The target is the hydrogenase maturation factor.

Target sequence: MEKMYSYKGFEVTVKLLDVRAVSSEFTYGPPVGYVAEARICTAEPRRPIGVPIRLVAEGNRVFGTIDDALAAGFGAAQHAIDDRAAP

Starting antibody Fv, numbered sequentially along each chain (H: heavy, L: light; target residues have no prefix): VH: QVQLVQSGAEVKKPGASVKVSCKASGYNFTSSSINWVRQATGQGLEWMGWIIPKLRVAGYAQKFQGRVTMTRNTSISTAYMELSSLRSEDTAVYYCARPHGGRLLGYLAYWGQGTTVTVSS VL: QSVLTQPPSVSAAPGQKVTISCSGSSSNIGDYDVSWYQQLPGTAPKLLIYDDNKRPSGIPDRFSGSKSGTSATLGITGLQTGDEADYYCGTLDYNSTNAEVFGGGTKLTVL

Computed backbone of the complex, before any changes:
Amino acid sequence: MEKMYSYKGFEVTVKLLDVRAVSSEFTYGPPVGYVAEARICTAEPRRPIGVPIRLVAEGNRVFGTIDDALAAGFGAAQHAIDDRAAP
Amino acid sequence: QVQLVQSGAEVKKPGASVKVSCKASGYNFTSSSINWVRQATGQGLEWMGWIIPKLRVAGYAQKFQGRVTMTRNTSISTAYMELSSLRSEDTAVYYCARPHGGRLLGYLAYWGQGTTVTVSS
Amino acid sequence: QSVLTQPPSVSAAPGQKVTISCSGSSSNIGDYDVSWYQQLPGTAPKLLIYDDNKRPSGIPDRFSGSKSGTSATLGITGLQTGDEADYYCGTLDYNSTNAEVFGGGTKLTVL
């Protein structure tokens, strides 16, 4: 799962990494949660800014929903972009 | 004046856990990340991970994934790092640090005084 | 070992000049700004240089930084015995999710 955003002239891509229970010979069910990875690029030409930002919820917990994981990844990217404008 | 003040030295046995605190002052605690860096005796600096207090999220270096937990208590402007399943090679000084200018990524301008953790039987 | 390579030690007499190199690759120094840290014995690291060549407030101009290609250099002139410390370079590495990667460190001895 991957979603792109625009923010202040940057392109933000948030990729979700599925976390699944692996606990027997049975097939896997739906993911138990998600890890978010945000990447920031300039728009034209497209060049990466910083390194991939990989995130979990506080307390080493995975995100429970796709929407929460996407919001966390985008929020971290926005924070990083806003920080670049500071002196 | 930005200041990061850490909890005192700890002596632990192998297999135990340690939780180090880092109290921040002189800035808006939620405006920046808090990073954790360790240094074993006679060794270099090793980035462990970070907490982003505003978003209540954390990121960990792959080496420490599964053993490290980073949390915060915003009401007292304090970040925490807990390392579990301690081994003798975890003996090190543990630092909290903050980027300059409130950056999420970048150079670490403000450092705590360090917390010595000794793991011995 | 570290992706950023520094000489393990350098030495010079008081009043002299010394340089400390930091060698990396296109995935780190080639693409990202370099910082330098001074660590005096028994103390926390202190930011000395950021954005390749800029000094934070309070750092004297006898400390300088430069970058060429995939290598960075810290210059120290007018050496003082109080400059005896470990020096680390740091930067981002595109192949890592770490917020910073550090060089292995260089011990400066002032004789």

Every binding verdict here is computed from a structure that is itself predicted, and nothing is measured.

## Candidate 1

In the starting design, our first parent, H:Leu104 in CDR-H3 rests against target helix residues Ala76, His79 and Ala80, and its backbone hydrogen-bonds to Asp83. L:Asp33 has no stable contact, and L:Tyr94 lies against Pro48. Is H:p.Leu104Asp + L:p.Asp33Gly + L:p.Tyr94Leu positive, negative, or null for affinity?

Prediction: Strongly negative, most likely. The binder cannot be placed reliably on the target. A charge facing a largely nonpolar patch is a plausible cause, but the three substitutions are not separated.

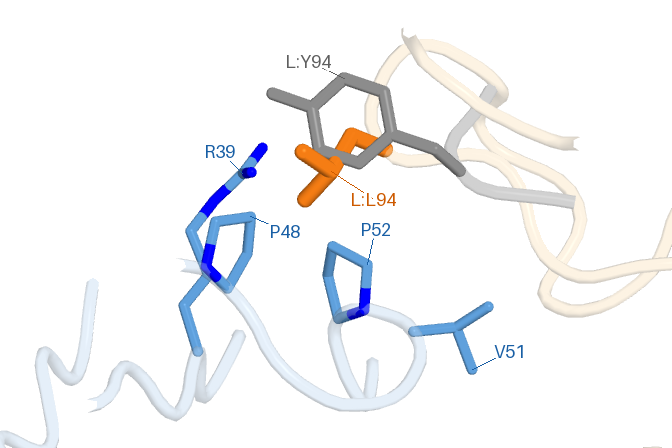
L:p.Tyr94Leu, old side chain in gray and new in orange, with target Arg39, Pro48, Val51 and Pro52 in blue. Dashes in these pictures mark polar contacts in a single prediction; a bond that most other predictions lack is treated as absent in the text.

## Candidate 2

L:Asp93 in CDR-L3 only grazes target Val51. Does L:p.Asp93Glu raise binding?

Prediction: It doesn't; it lowers it. Glutamate grazes Val51 too, while H:Arg103 loses its packing against Asp83 and H:Leu104 against Ala76. The local contacts do not explain why so conservative a change has this effect.

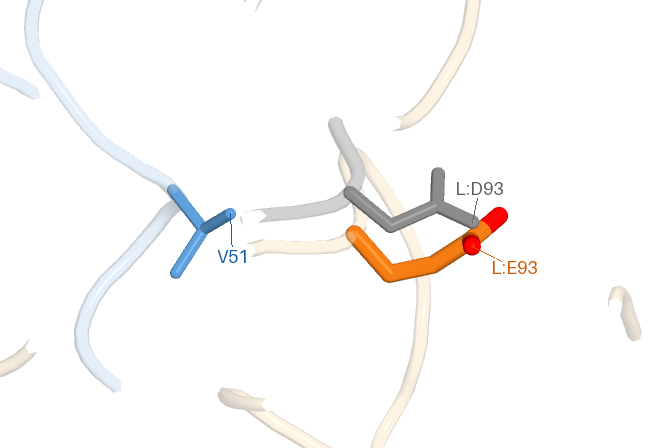
L:p.Asp93Glu beside target Val51.

## Candidate 3

H:Leu104 sits on the target helix at Ala76, His79 and Ala80, with a backbone hydrogen bond to Asp83. What does H:p.Leu104Trp mean for target engagement?

Prediction: Probably weaker engagement. Tryptophan merely brushes Ala80 and Asp83, and the hydrogen bond disappears. Its rigid double ring is likely too large to settle where leucine does.

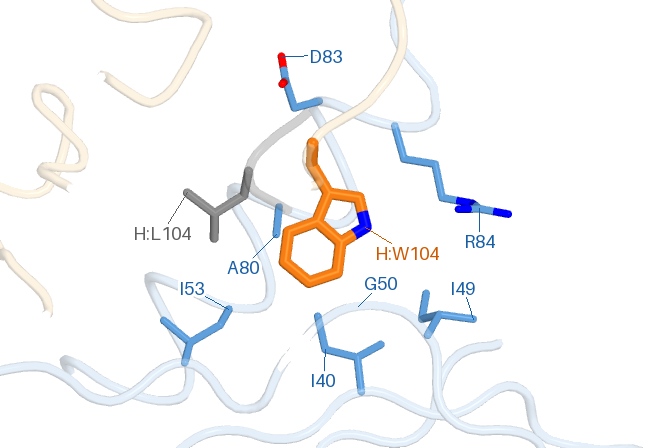
H:p.Leu104Trp, with the parent overlaid on the new pose, near target Ile53, Ala80, Asp83 and Arg84.

## Candidate 4

The next CDR-H3 residue, H:Leu105, makes only glancing contact with target Gly50, Val51 and Ile53. How does H:p.Leu105Trp alter the way the binder recognises the target?

Prediction: Recognition improves, and this becomes the parent. Tryptophan packs against Ile49, Gly50, Val51, Ile53 and Ala80. The broad indole appears to fill a nonpolar space between the target's loop, strand and helix that leucine leaves partly empty.

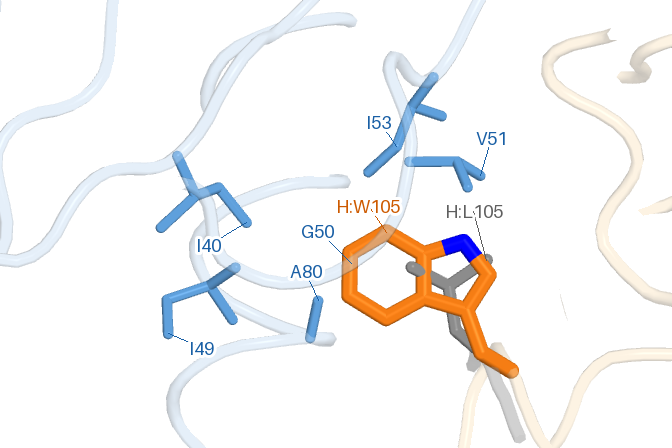
H:p.Leu105Trp among target Ile40, Ile49, Gly50, Val51, Ile53 and Ala80.

## Candidate 5

The backbone of H:Gly102 hydrogen-bonds to target His79, and H:Trp105 spans the nonpolar patch. L:Tyr94 now hydrogen-bonds to Arg39 and leans on Pro48 and Pro52. What consequence does H:p.Gly102Lys + H:p.Trp105Tyr + L:p.Tyr94Leu have for binding?

Prediction: Binding becomes weaker. Both hydrogen bonds go, H:Tyr105 covers only Gly50 and Ile53, and L:Leu94 keeps only Pro48. New contacts elsewhere, with Glu58 and Asn60, do not compensate. Any of the three substitutions could contribute.

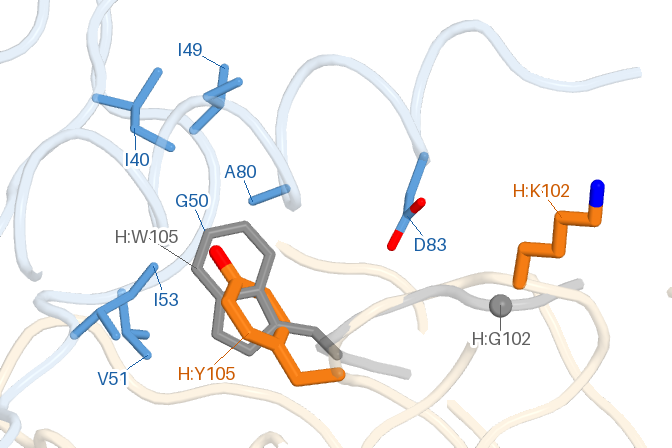
H:p.Trp105Tyr + H:p.Gly102Lys near target Ile49, Gly50, Ile53, Ala80 and Asp83.

## Candidate 6

H:Gly59 in CDR-H2 lies just within reach of target strand residues Arg54 and Leu55. Would you rate H:p.Gly59Tyr as positive, negative, or null for affinity?

Prediction: Strongly negative, most likely. Tyrosine presses against Arg54, but H:Trp50 loses its hold on Ile53. A side chain here probably wedges the surfaces apart, so one new contact costs a more useful one.

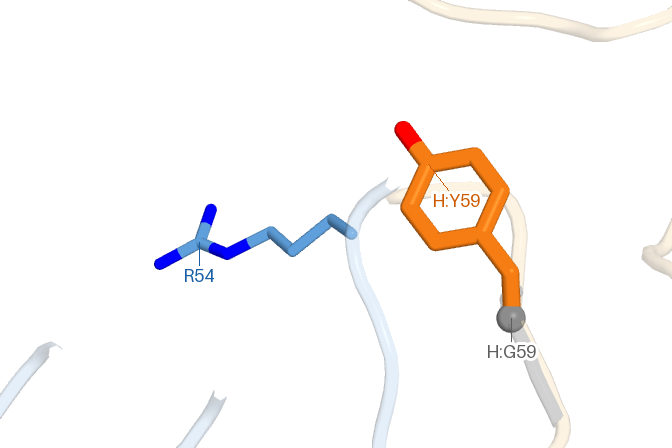
H:p.Gly59Tyr beside target Arg54.

## Candidate 7

H:Trp105 covers target Ile49, Gly50, Val51, Ile53 and Ala80. Does H:p.Trp105Pro raise binding?

Prediction: It doesn't; it lowers it sharply. Proline reaches only Gly50. H:Met70 also loses its backbone bond to Gly59, and L:Tyr32 and L:Thr97 come away from Val51 and Pro52, respectively. The small ring likely leaves the patch uncovered and may bend the loop as well.

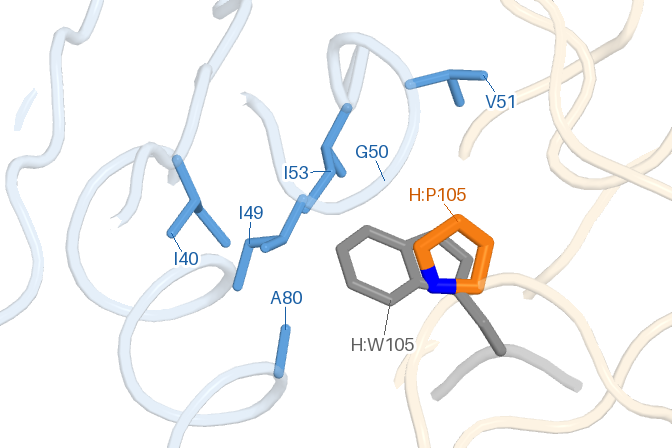
H:p.Trp105Pro among target Ile49, Gly50, Val51, Ile53 and Ala80.

## Candidate 8

H:Ile52 in CDR-H2 skims target Leu55, Ala76 and His79, H:Arg103 skims Asp83, and L:Leu92 rests on Val51. What do you expect of H:p.Ile52Phe + H:p.Arg103Asn + L:p.Leu92Ile for target engagement?

Prediction: Probably much weaker engagement. Phenylalanine keeps just a faint contact with His79, the other two positions keep their partners, and L:Tyr32 loses Val51. The aromatic ring may fit poorly beside the helix, but these modest shifts do not account for so large a drop.

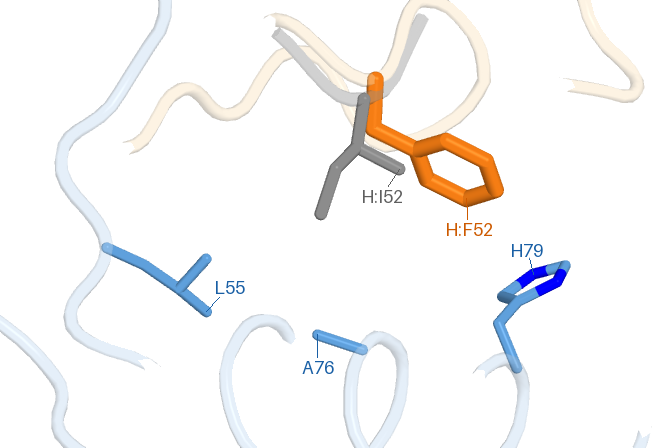
H:p.Ile52Phe near target Leu55, Ala76 and His79.

## Candidate 9

H:Trp105 lies across the target's Ile49 to Val51 loop, Ile53 and Ala80. How does H:p.Trp105Asp alter recognition of the target?

Prediction: Recognition worsens greatly. Aspartate trades all that packing for a salt bridge with Arg84, and H:Arg103 ends up near the same positive charge. An ion pair seems a poor replacement for buried nonpolar surface, and repulsion between the arginines may add to the cost.

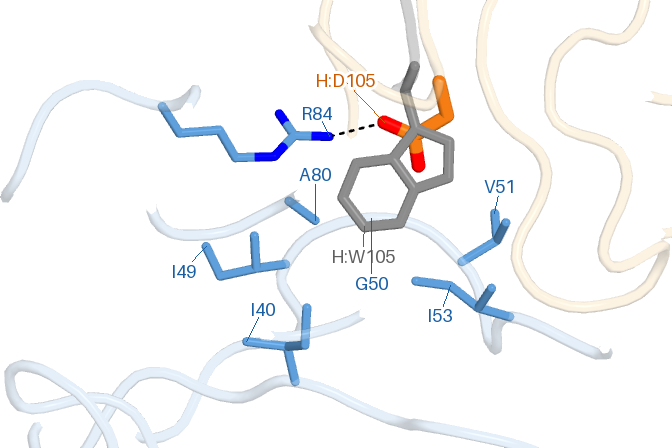
H:p.Trp105Asp with target Ile49, Val51, Ile53, Ala80 and Arg84.

## Candidate 10

H:Ala58 shares a backbone hydrogen bond with target Val56, while H:Gly59 grazes Arg54 and Leu55. What consequence does H:p.Ala58Thr + H:p.Gly59Leu have for binding?

Prediction: Binding becomes much weaker. Leucine meets Arg54, but the bond to Val56 breaks and L:Tyr32 loses Val51. Given candidate 6, crowding at H:59 is the likelier cause, although threonine is not tested alone.

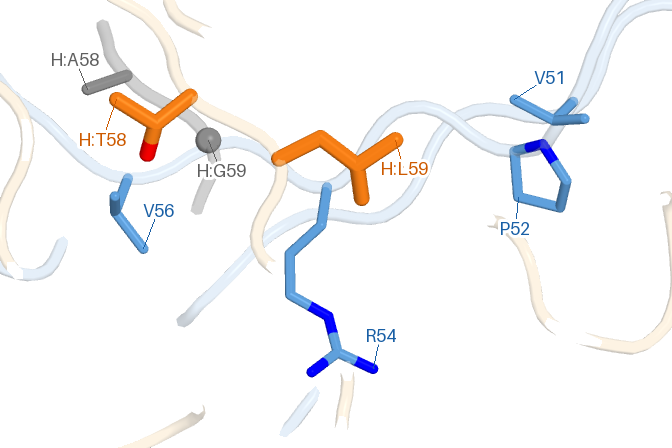
H:p.Ala58Thr + H:p.Gly59Leu with target Val51, Pro52, Arg54 and Val56.

## Candidate 11

H:Arg103 has only marginal contact with target Asp83, and L:Ala99 in CDR-L3 has no consistent partner. Is H:p.Arg103Gly + L:p.Ala99Gly positive, negative, or null for affinity?

Prediction: Positive, most likely, and both substitutions carry forward. H:Gly103 brushes His79 and Asp83, and L:Gly99 brushes Val51. H:Ile52 now settles onto Ala76 and His79, though L:Thr97 leaves Pro52. Removing side chains may let the binder sit closer to the helix, but neither glycine can take sole credit.

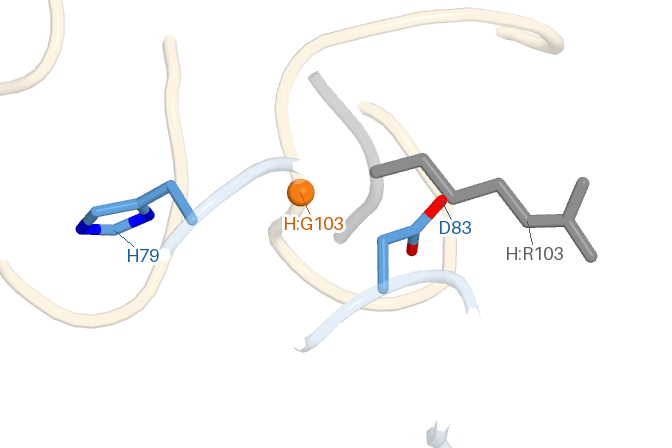
H:p.Arg103Gly beside target His79 and Asp83.

## Candidate 12

H:Gly59 skims target Arg54 and Leu55, H:Leu104 now rests on Ile53 and Ala80, and L:Tyr94 hydrogen-bonds to Arg39 while lying against Pro52. What follows from H:p.Gly59Asp + H:p.Leu104Ile + L:p.Tyr94Arg for target engagement?

Prediction: Probably much weaker engagement. Aspartate forms a salt bridge with Arg54, and isoleucine meets Ala76, His79 and Ala80. However, L:Arg94 only grazes Val51, L:Leu92 loses Val51, and H:Gln65 loses a hydrogen bond to Asn60. Crowding at H:59 and losing the tyrosine's contacts may outweigh the new ion pair.

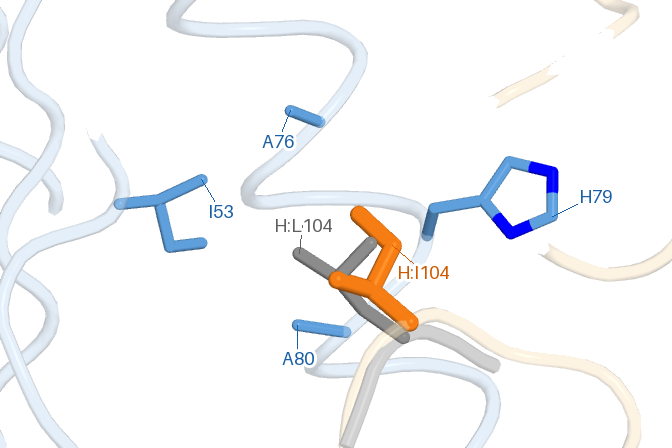
H:p.Leu104Ile with target Ile53, Ala76, His79 and Ala80.

## Candidate 13

H:Pro53 in CDR-H2, H:Pro99 in CDR-H3 and L:Thr97 in CDR-L3 all lack stable target contacts in the parent. Does H:p.Pro53Ile + H:p.Pro99Leu + L:p.Thr97Val raise binding?

Prediction: It does, and this becomes the parent. Of the new residues, only L:Val97 reaches the target, lightly, at Arg54. H:Gly103 gains a backbone hydrogen bond to His79, while H:Gln65 loses its bond to Asn60 and H:Arg72 its packing and salt bridge with Glu58. Replacing prolines may relax the loops, but the contacts do not explain the gain.

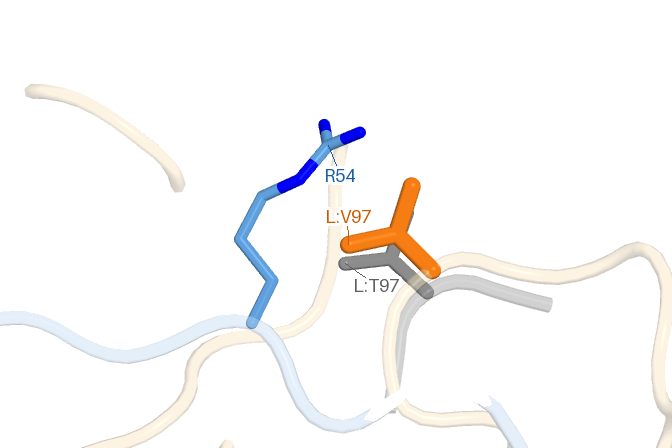
L:p.Thr97Val beside target Arg54.

## Candidate 14

L:Tyr94 hydrogen-bonds to target Arg39 and covers Val51 and Pro52, while L:Gly99 grazes Val51. How does L:p.Tyr94His + L:p.Gly99Ala alter recognition?

Prediction: Recognition is essentially unchanged, and the parent stays. Histidine only brushes Val51 and Pro52, and alanine grazes Val51. Meanwhile L:Val97 gains packing against Pro52, and L:Asn98 a backbone bond to it, perhaps making up for the lost tyrosine contacts.

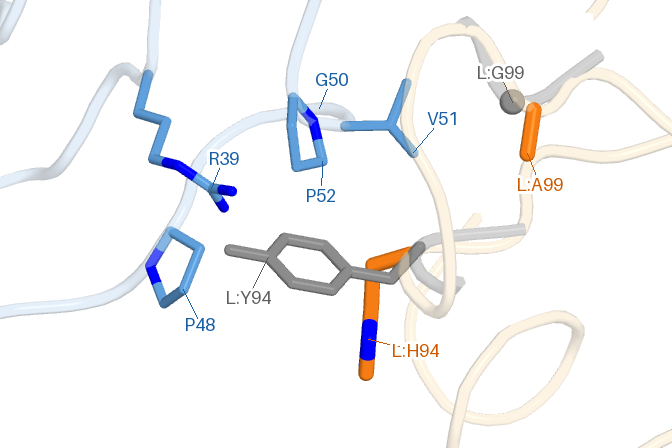
L:p.Tyr94His + L:p.Gly99Ala near target Arg39, Pro48, Val51 and Pro52.

## Candidate 15

H:Arg56 in CDR-H2 holds target Glu58 through a backbone hydrogen bond and a salt bridge. L:Tyr94 contacts Arg39, Val51 and Pro52. What consequence does H:p.Arg56Leu + L:p.Tyr94Trp have for binding?

Prediction: Binding becomes weaker. Leucine keeps the backbone bond and rests on Glu58, but cannot pair with its charge. Tryptophan adds Pro48 but drops the Arg39 bond. Heavy-chain framework contacts with Gly59 and Asn60 also fall away. The added packing probably fails to repay these losses.

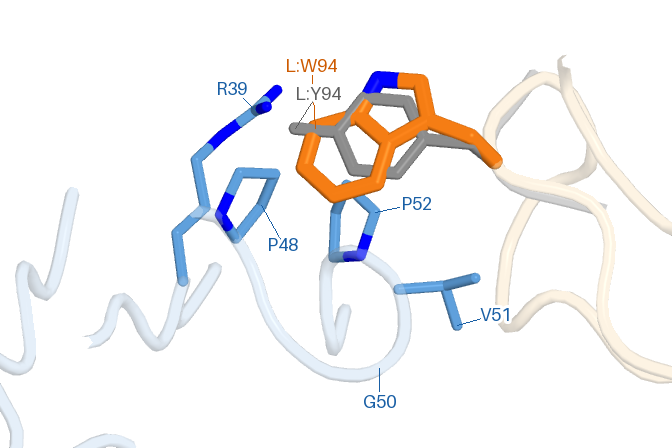
L:p.Tyr94Trp near target Arg39, Pro48, Val51 and Pro52.

## Candidate 16

H:Ile52 sits against target Ala76 and His79, and H:Ala58 pairs with the Val56 backbone. L:Tyr32 in CDR-L1 covers Gly50 and Val51 and hydrogen-bonds to the Gly50 backbone. Would you rate H:p.Ile52Thr + H:p.Ala58Lys + L:p.Tyr32Leu as positive, negative, or null for affinity?

Prediction: Strongly negative, most likely. No dependable bound arrangement emerges, so new contacts cannot be read. Disturbing the helix, strand and loop contacts together may simply be too much.

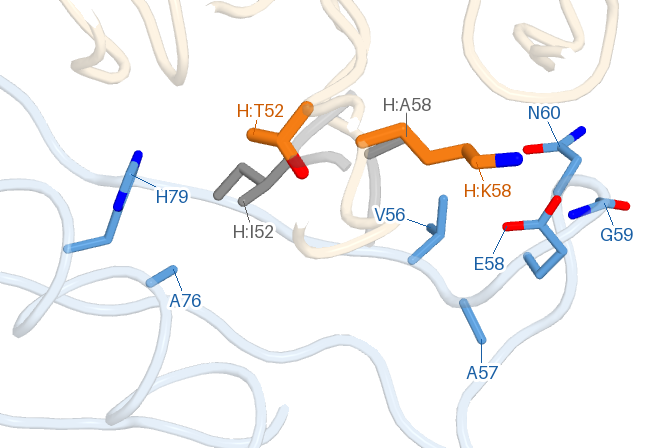
H:p.Ala58Lys + H:p.Ile52Thr with target Val56, Glu58, Asn60, Ala76 and His79.

## Candidate 17

H:Ala58 meets target Val56 backbone to backbone. What does H:p.Ala58Ile mean for target engagement?

Prediction: Probably no real change in engagement, so the parent is kept. Isoleucine preserves the hydrogen bond and adds packing against Val56 and Asn60. The backbone seems to matter most here, and tolerance of a branched side chain points further to H:59 as the trouble in candidate 10.

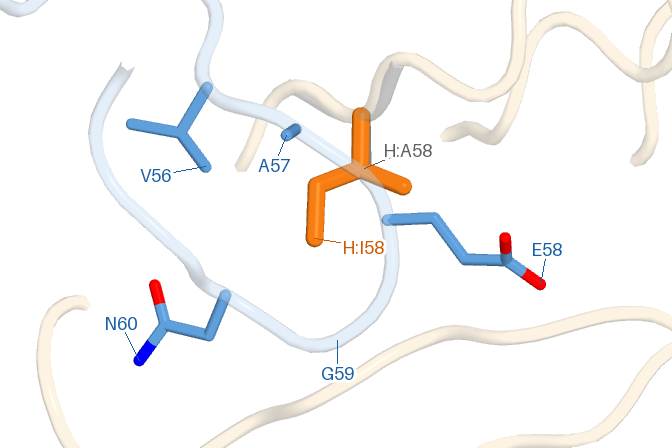
H:p.Ala58Ile along target Val56 to Asn60.

## Candidate 18

On the target helix, H:Ile52 contacts Ala76 and His79, and H:Leu55 lies over Gly75. Does H:p.Ile52Val + H:p.Leu55His raise binding?

Prediction: It doesn't; it lowers it. Valine keeps His79 but loses Ala76. Histidine stays on Gly75 and hydrogen-bonds to its backbone, and H:Gly103 gains a backbone bond to Asp83. Reduced nonpolar cover of the helix may cost more than these bonds return.

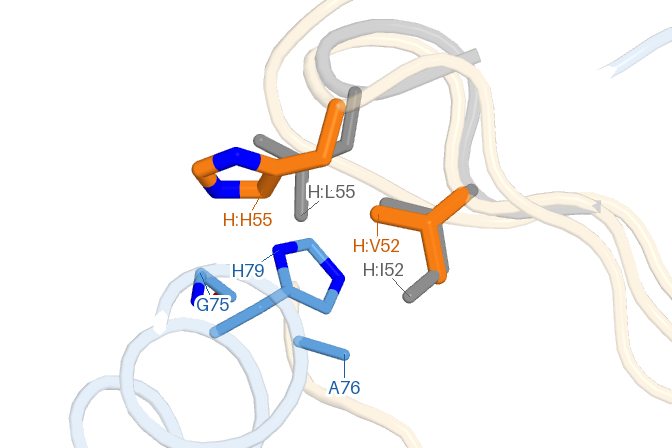
H:p.Leu55His + H:p.Ile52Val with target Gly75, Ala76 and His79.

## What the predictions favor

The best design overall is candidate 13, predicted to bind far better than the start, with a confidently modelled interface. It carries H:p.Pro53Ile + H:p.Pro99Leu + H:p.Arg103Gly + H:p.Leu105Trp + L:p.Thr97Val + L:p.Ala99Gly.

Final sequence: VH: QVQLVQSGAEVKKPGASVKVSCKASGYNFTSSSINWVRQATGQGLEWMGWIIIKLRVAGYAQKFQGRVTMTRNTSISTAYMELSSLRSEDTAVYYCARLHGGGLWGYLAYWGQGTTVTVSS VL: QSVLTQPPSVSAAPGQKVTISCSGSSSNIGDYDVSWYQQLPGTAPKLLIYDDNKRPSGIPDRFSGSKSGTSATLGITGLQTGDEADYYCGTLDYNSVNGEVFGGGTKLTVL

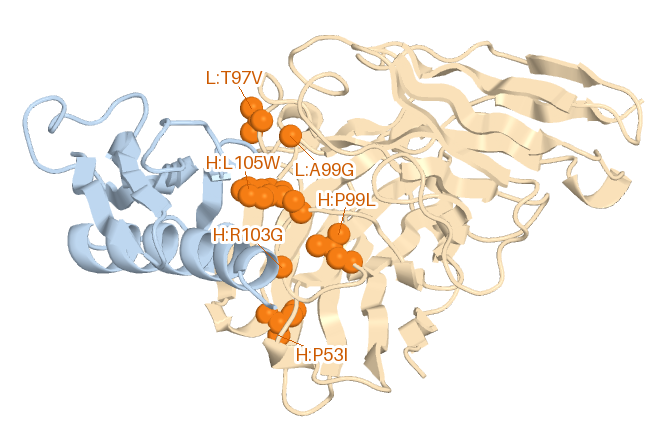
The whole final complex, with the target pale blue, the binder pale orange, and side chains that differ from the start as orange spheres.

The predictions favor a large aromatic at H:105, where tryptophan covers target Ile40, Ile49, Gly50, Val51, Ile53 and Ala80. This is the only gain traced to a single substitution. Along the target helix, they favor medium aliphatic side chains at H:52, H:55 and H:104, with glycines at H:102 and H:103 supplying backbone hydrogen bonds.

Along the target strand, they favor close backbone pairing, H:Arg56 with Glu58 and H:Ala58 with Val56, and no side chain at H:59. H:Trp50 and H:Val57 add nonpolar packing, and the heavy-chain framework reaches Gly59 and Asn60. On the target loop, the modelled interface uses L:Tyr32, L:Leu92 and L:Tyr94 to cover Gly50 to Pro52, though histidine at L:94 is tolerated alongside alanine at L:99.

They argue against bulk at H:59, tryptophan at H:104, proline or aspartate at H:105, and glutamate at L:93. They also discourage chasing a new salt bridge or hydrogen bond at the expense of nonpolar packing already in place.